# Side-chain substitutions in a nanobody against a Burkholderiales pathogenicity locus protein

A surface that mixes charged and nonpolar groups poses a chemical problem: a binder must cover the nonpolar parts without stripping water from charges it cannot compensate. The site considered here, on the pathogenicity locus protein from Burkholderiales, presents arginines and a glutamate alongside tryptophan, cysteine and aliphatic residues, spread over helices and loops. All structures and binding effects described below are computed, and none has been tested by experiment.

Target sequence: MPDLMSHASSTASPRFADAERRHLLKTPGLGPIVIERLEAAGISSMATLHRLGVETVVCALCTPGTNLAWRNRRNALQQALTSYLHRSGA

Starting nanobody sequence: QVQLQESGGGLVQAGGSLRLSCAASGTSFSPKAMGWYRQAPGKEREFVAAISLGGSTLYADSVKGRFTISRDNAKNTVYLQMNSLKPEDTAVYYCAVGIPRGYRRETYDYWGQGTQVTVSS

Modelled complex:
């Protein structure tokens, strides 16, 4: 029995597809905890990330008043989104 | 200088509704993101909802289905319609905005003073 995130299915929240999760994990600054927070906030696809925009998404990921954390997360998410869009439809 | 003015807080019974407003003034730029946060006594400030310039929305799980965020871009104003209020929604509610130019450094430098929402059981 894998100890993997199959127990996370109890959250009822959708998860990123495996290919998209792997893409996110390749981006410096994006680890499993950030991905889990995205999923907890209802962001489980790159299409949703693209539609919301990284600035809106970071609202859910950062405590207010921590400008460095905001900038680092915003930049990492934007890098991941930009590279995803280039790969999917250049 | 950007200024934020919140309004619409108050006391309401559980199950009731309130509508919060926050107008951003002092900027010619439309905020890329506008959002609401809340802070209960003794707790850290937490995310409630955000809305993009294009109208896409994001909610904390604890408020999904009960709260609706919207914005009026002509007025640089964000709204939070709060329905089915619960005692655990009691908090000071703050609006925050992200301004496009220079956004890469300090997008959330602009915060309101807060408006109290109290939900009685």

Residues are numbered sequentially along each chain, without an antibody numbering scheme. Each candidate is made from, and compared with, the best design so far, called the template.

## K32→I

Substituting isoleucine for K32 in CDR1 is predicted to diminish binding. The lysine lies against target E55, although it also brings its positive charge near target R74. Isoleucine removes both the possible attraction and the possible repulsion, but the candidate cannot be placed reliably, so the cause remains uncertain.

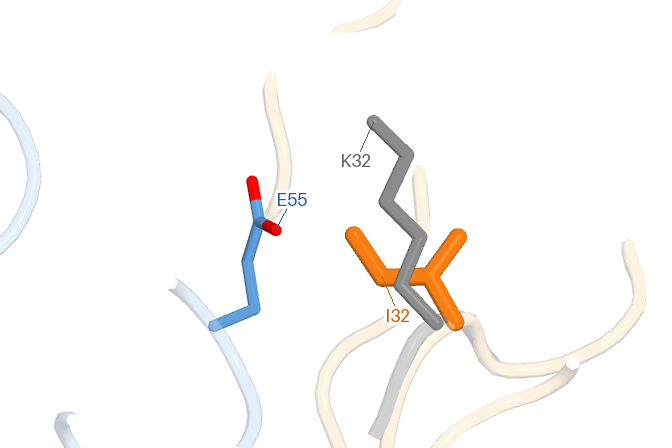
K32→I near target E55, overlaid on the template's pose, with the old side chain gray, the new one orange and target residues blue. Throughout, dashed lines are the polar contacts of just the one model drawn; the text goes by what most predictions agree on, which may be fewer bonds.

## I51→Y

The CDR2 candidate I51→Y is expected to be a far weaker binder. The isoleucine only grazes target T56, and the tyrosine variant yields no dependable binding geometry. So little direct contact is at stake that I51 may matter mainly for the nanobody's own structure.

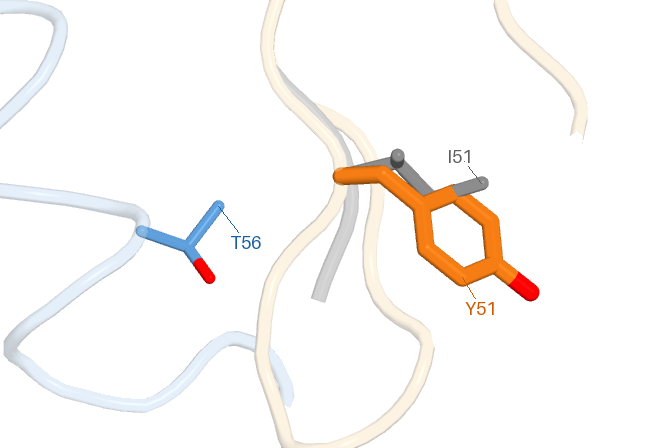
I51→Y beside target T56, with the variant superimposed on the template's pose.

## D109→R

With D109→R in CDR3, the nanobody is predicted to bind far better. The aspartate has no consistent partner, whereas arginine rests against target W70 and forms a backbone hydrogen bond to target N67. Nearby, binder T107 gains a backbone hydrogen bond to target R74, and binder Y108 meets N67. The benefit therefore seems to involve a whole stretch of CDR3. This candidate becomes the template.

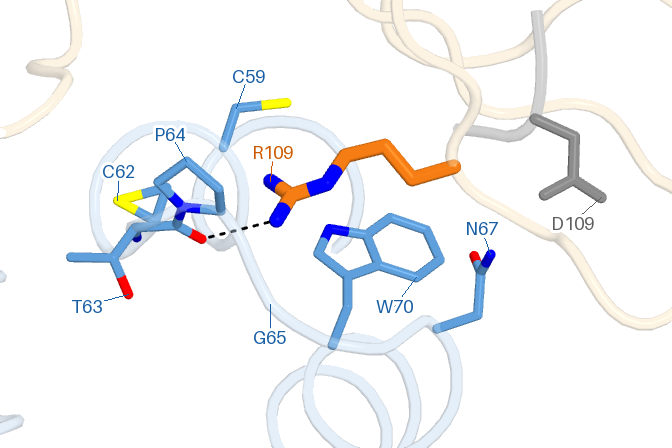
D109→R with target C59, P64, N67 and W70 among the surrounding residues.

## E106→Q

E106→Q in CDR3 is predicted to be neutral. The glutamate forms a salt bridge with target R71, while the uncharged glutamine scarcely reaches it. The ion pair apparently adds little, as is common when water competes for both charges, and the template keeps E106.

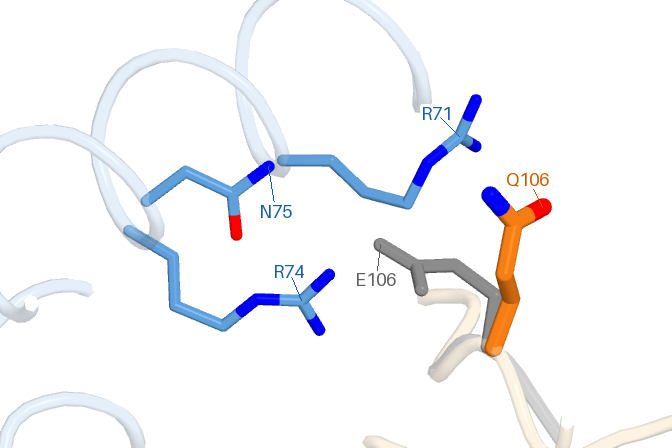
E106→Q near target R71, R74 and N75.

## E106→M

Methionine at the same position also leaves predicted binding about the same. It stays in contact with target R71 without the salt bridge, and the backbone hydrogen bond from binder T107 to target R74 disappears. A negative charge again looks dispensable here. The template is unchanged.

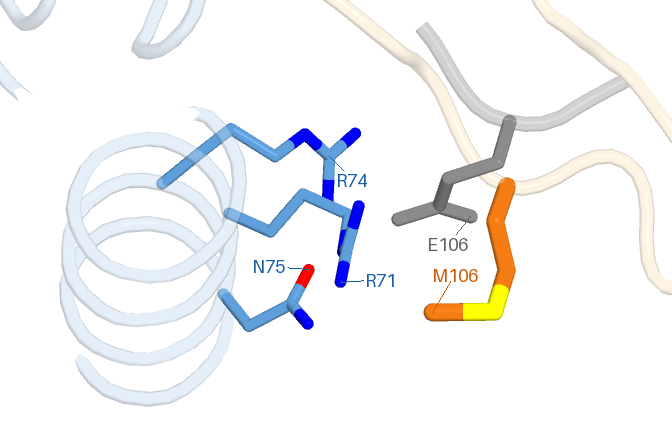
E106→M near target R71, R74 and N75.

## L58→M

In CDR2, L58→M is predicted to be deleterious. Leucine sits against the hydrophobic target residues I43 and L52. The candidate adopts a different pose, in which methionine meets target E55, C59, W70 and R74. Branched leucine may hold the original arrangement better than a flexible side chain of similar size.

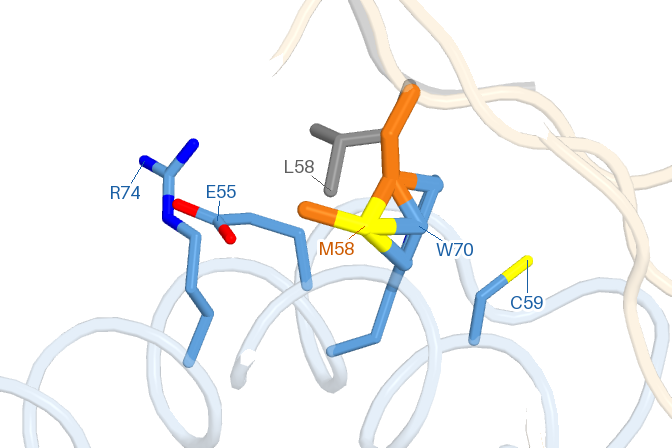
L58→M with target E55, C59, W70 and R74, the old binder superimposed on the new pose.

## R109→S

The R109→S candidate is predicted to bind worse. Serine preserves the backbone hydrogen bond to target N67 and the contact with target W70, and even adds a hydrogen bond to N67. However, binder T107 loses its backbone bond to target R74. In this template, the added bond may not repay that loss and the smaller side-chain surface.

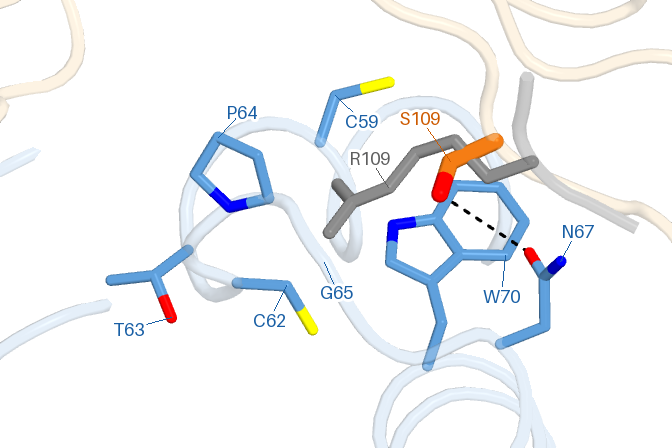
R109→S among target residues including P64, G65, N67 and W70.

## T107→V

Little change in binding is expected from T107→V in CDR3. Threonine touches target W70 and makes a backbone hydrogen bond to target R74. The similarly shaped valine instead lies against target E55 and R74, while binder L58 loses contact with target I43. These exchanges appear to balance, and T107 stays.

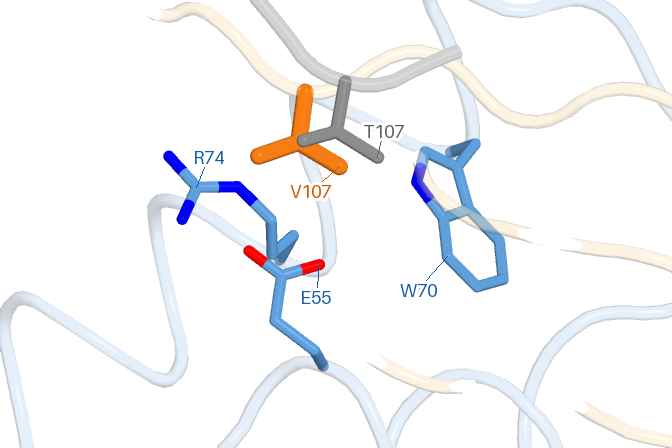
T107→V beside target E55, W70 and R74.

## G98→L

G98→L in CDR3 is predicted to boost binding. Glycine makes no lasting contact, whereas leucine reaches target E55, C59 and W70, plausibly burying nonpolar surface that was left uncovered. Binder L58 also gains contact with target A60.

CDR3 adjusts as well: the backbone hydrogen bond of T107 moves from target R74 to R71, E106 loses its salt bridge with R71, and Y108 leaves target N67. The gains apparently outweigh these losses, and the candidate, carrying both L98 and R109, becomes the template.

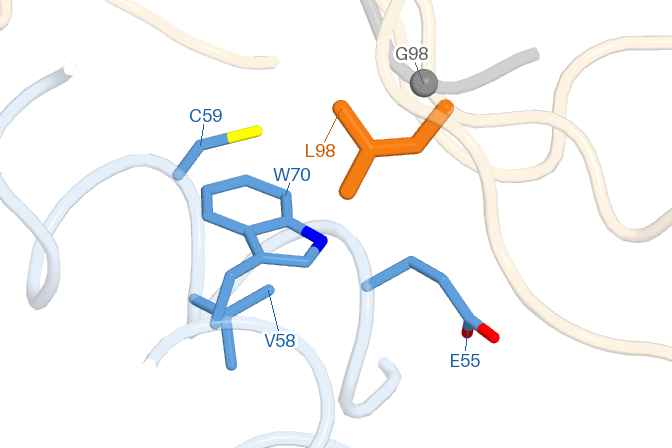
G98→L with target E55, V58, C59 and W70.

## R109→D

Restoring the starting aspartate with R109→D is predicted to be neutral. In this template, arginine contacts only target W70. Aspartate touches target P64 and W70, hydrogen-bonds to the G65 backbone and forms a salt bridge with R71. Binder L98 gains contact with P64 as binder R45 loses it, and binder W111 meets target T63.

The earlier advantage of arginine thus seems to depend on context, since aspartate finds partners once L98 is present. The template retains R109.

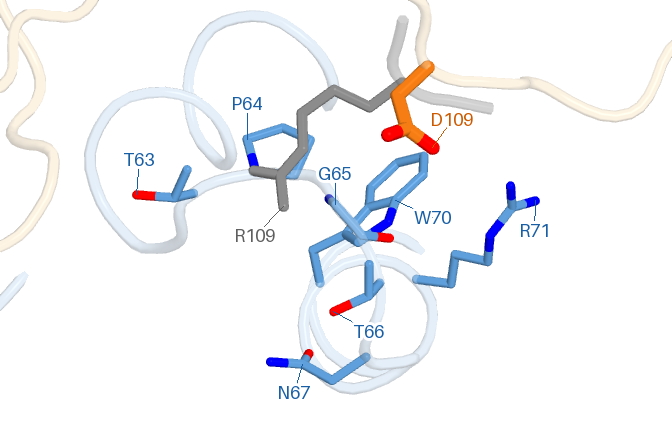
R109→D with target residues including P64, G65, W70 and R71.

## L58→Y

Tyrosine in place of binder L58 is predicted to diminish binding sharply. Leucine fits against target I43, L52 and A60, while the candidate has no reliable modeled pose. Together with the methionine result, this suggests that the patch favors leucine's shape over hydrophobic bulk in general.

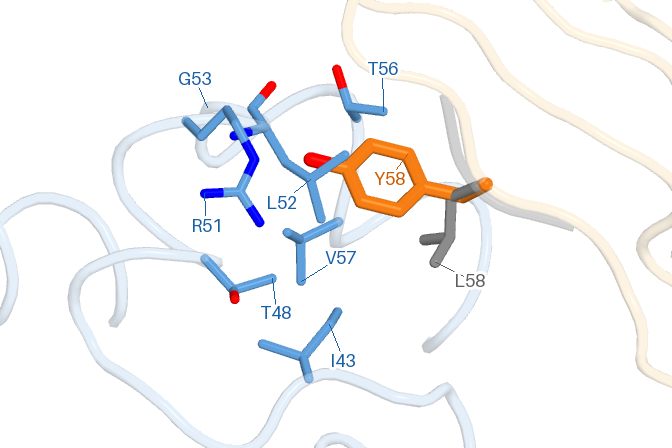
L58→Y overlaid on the template's pose, near target I43, R51, L52 and T56.

## T107→V with L98 present

On the current template, T107→V is again expected to bind about equally well. Valine keeps the backbone hydrogen bond to target R71 and adds contact with target W70, while binder L58 parts from target A60. A main-chain bond does not require threonine's hydroxyl, which may explain the tolerance. The substitution is not carried forward.

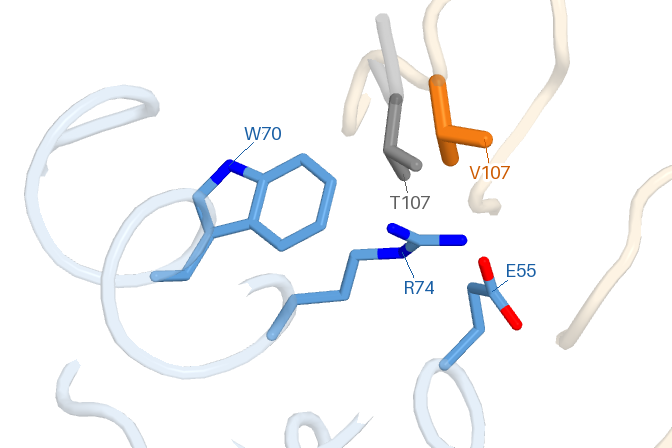
T107→V shown with target E55, W70 and R74.

## S56→D

S56→D in CDR2 has no clear effect on predicted binding. Both residues lie against target R51 and L52, but aspartate trades serine's hydrogen bond to the R51 backbone for a salt bridge with its side chain. One polar interaction seems to stand in for the other, and the template keeps serine.

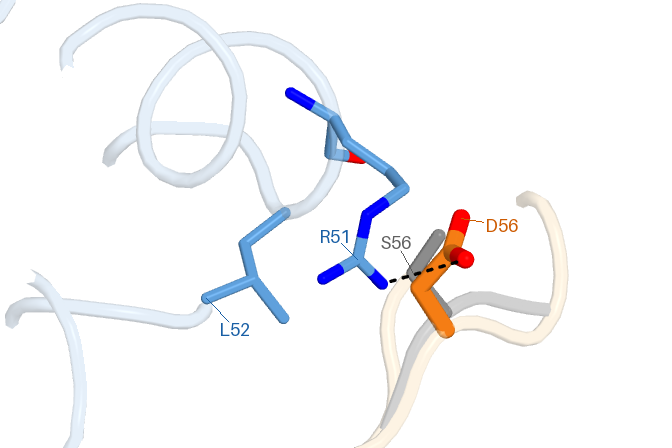
S56→D beside target R51 and L52.

## A33→G

The CDR1 substitution A33→G is predicted to be strongly deleterious. Alanine nestles against target E55 and T56, and glycine holds neither contact. Binder T107 also loses its backbone bond to target R71, and a new salt bridge from binder K32 to E55 does not compensate. Removing the methyl group may both leave a gap and loosen the backbone.

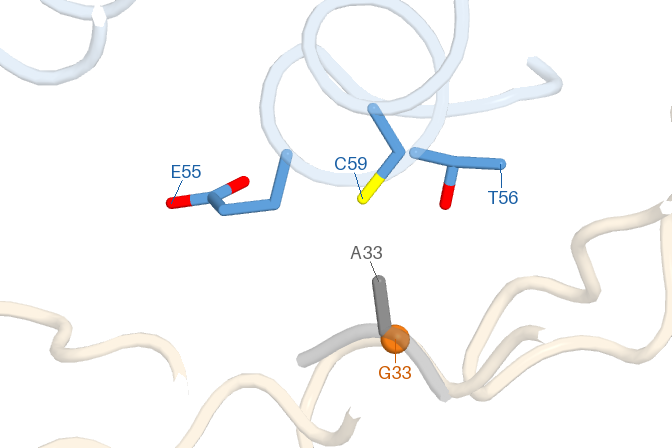
A33→G with target E55, T56 and C59.

## L98→Q

L98→Q is expected to give a weaker binder. Glutamine still touches target E55 and W70 and hydrogen-bonds to the E55 backbone, but it loses target C59, while binder L58 loses target A60. Polar gains elsewhere, a salt bridge from binder K32 to E55 and a backbone bond from binder R109 to target N67, are insufficient. This partly enclosed spot probably suits a hydrocarbon better than an amide that must shed its water.

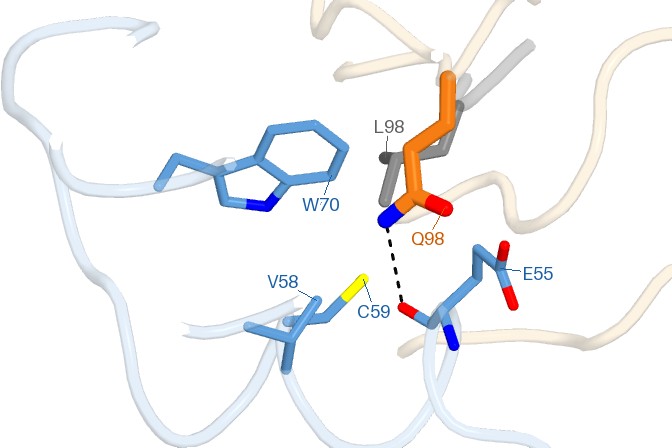
L98→Q facing target E55, V58, C59 and W70.

## K32→I with L98 and R109 present

Repeated on this template, K32→I is predicted to bind worse. Both side chains contact target E55, and binder E106 regains its salt bridge with target R71, so the contacts do not explain the decline. Loss of a longer-range attraction between lysine and E55 is one possibility.

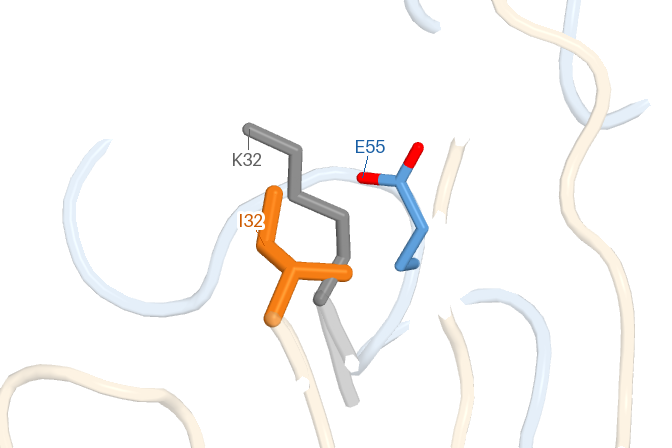
K32→I next to target E55.

## I51→Q

A large drop in binding is predicted for I51→Q. Like isoleucine, glutamine only brushes target T56, yet contacts shift elsewhere. Binder A33 and L58 lose target T56 and A60, respectively, and binder K32 approaches the like-charged target R74. Target R71 loses its bond to the binder's T107 backbone, although it engages binder E106 and Y108. As with tyrosine, the likely explanation is that I51 supports the shape of the binding surface from within.

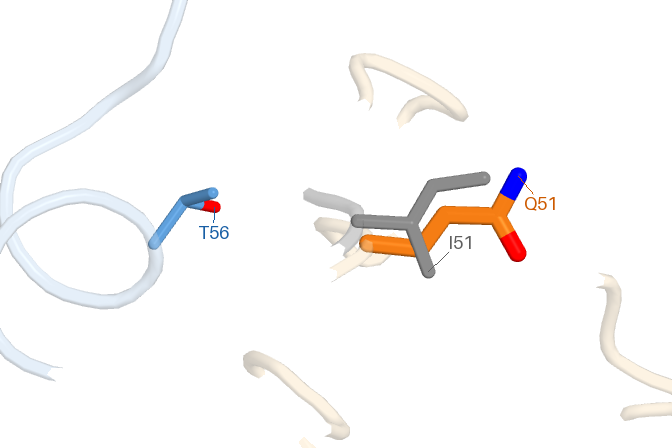
I51→Q next to target T56.

## A50→V

The CDR2 candidate A50→V is predicted to bind far worse. Valine keeps alanine's contact with target C59 and adds target T56. However, binder S56 loses target L52, binder L58 loses target A60, and binder T107 loses its backbone bond to target R71. The branched side chain may act as a wedge where the two proteins already fit closely.

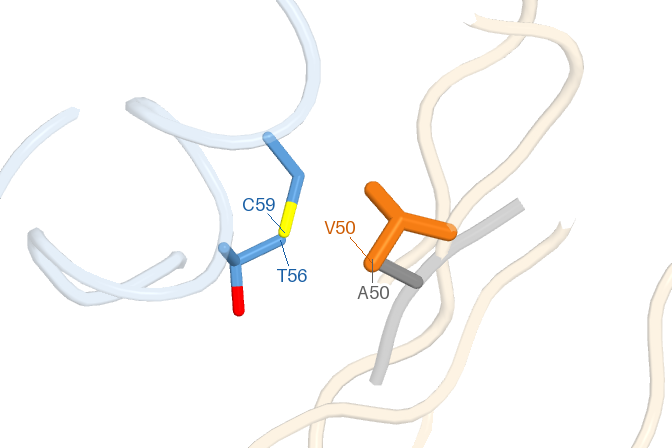
A50→V with target T56 and C59.

## L98→W

Enlarging binder L98 to tryptophan is predicted to diminish binding. The ring retains target E55, C59 and W70 and also reaches V58, while binder R109 gains a hydrogen bond to the target's G65 backbone. Against this, binder S56 loses target L52, binder T107 loses its bond to target R71, and binder K32 nears the positive charge of target R74. The extra bulk seems to be accommodated at the expense of the surrounding fit.

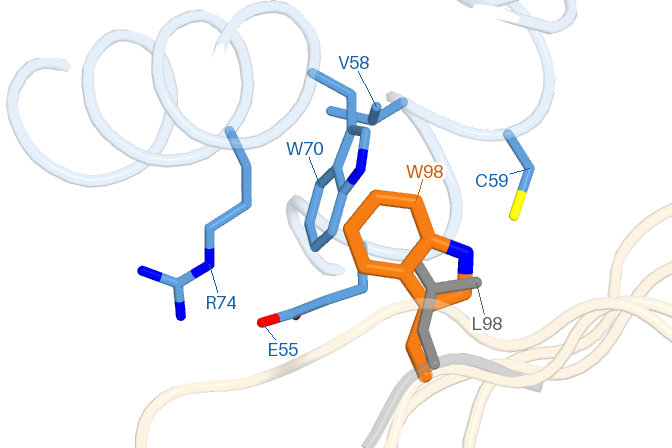
L98→W among target E55, V58, C59, W70 and R74.

## G98→L + D109→R

The best design in the series carries G98→L + D109→R. Its interface is modeled with confidence, and it is predicted to bind far better than the starting nanobody.

Final sequence: QVQLQESGGGLVQAGGSLRLSCAASGTSFSPKAMGWYRQAPGKEREFVAAISLGGSTLYADSVKGRFTISRDNAKNTVYLQMNSLKPEDTAVYYCAVLIPRGYRRETYRYWGQGTQVTVSS

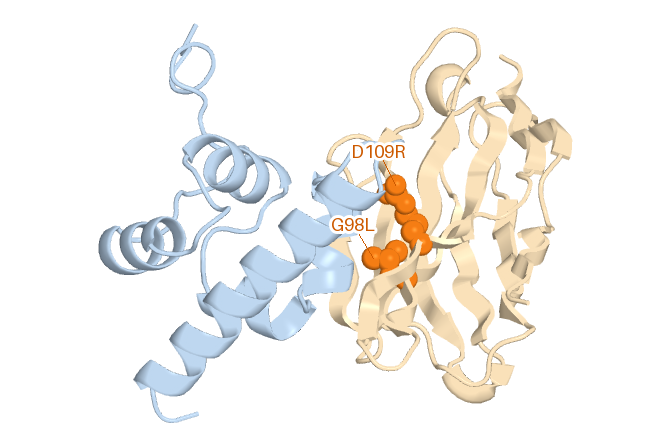
The final complex, with the target pale blue, the binder pale orange and the side chains from G98→L + D109→R as orange spheres.

The predictions favor a closely fitted, largely nonpolar surface around target C59. Binder L98 spans target E55, C59 and W70, where leucine outperforms glycine, glutamine and tryptophan. Binder L58 covers target I43, L52 and A60, and is preferred to methionine or tyrosine. Alanine suits binder positions 33 and 50, with large predicted penalties for shrinking the former or enlarging the latter. Binder K32 and I51 are also best retained, even though I51 hardly meets the target. Framework residues Y37, F47, R45 and W111 complete the interface around target C59, A60 and P64, but no substitution tests their importance.

The polar positions are more permissive. Binder positions 56, 106 and 107 accept the replacements examined, while arginine at 109 is favored with G98 but roughly matched by aspartate with L98. Overall, the predictions favor side chains sized to the space available, and they disfavor adding bulk, hydrogen bonds or salt bridges at the cost of the central packing.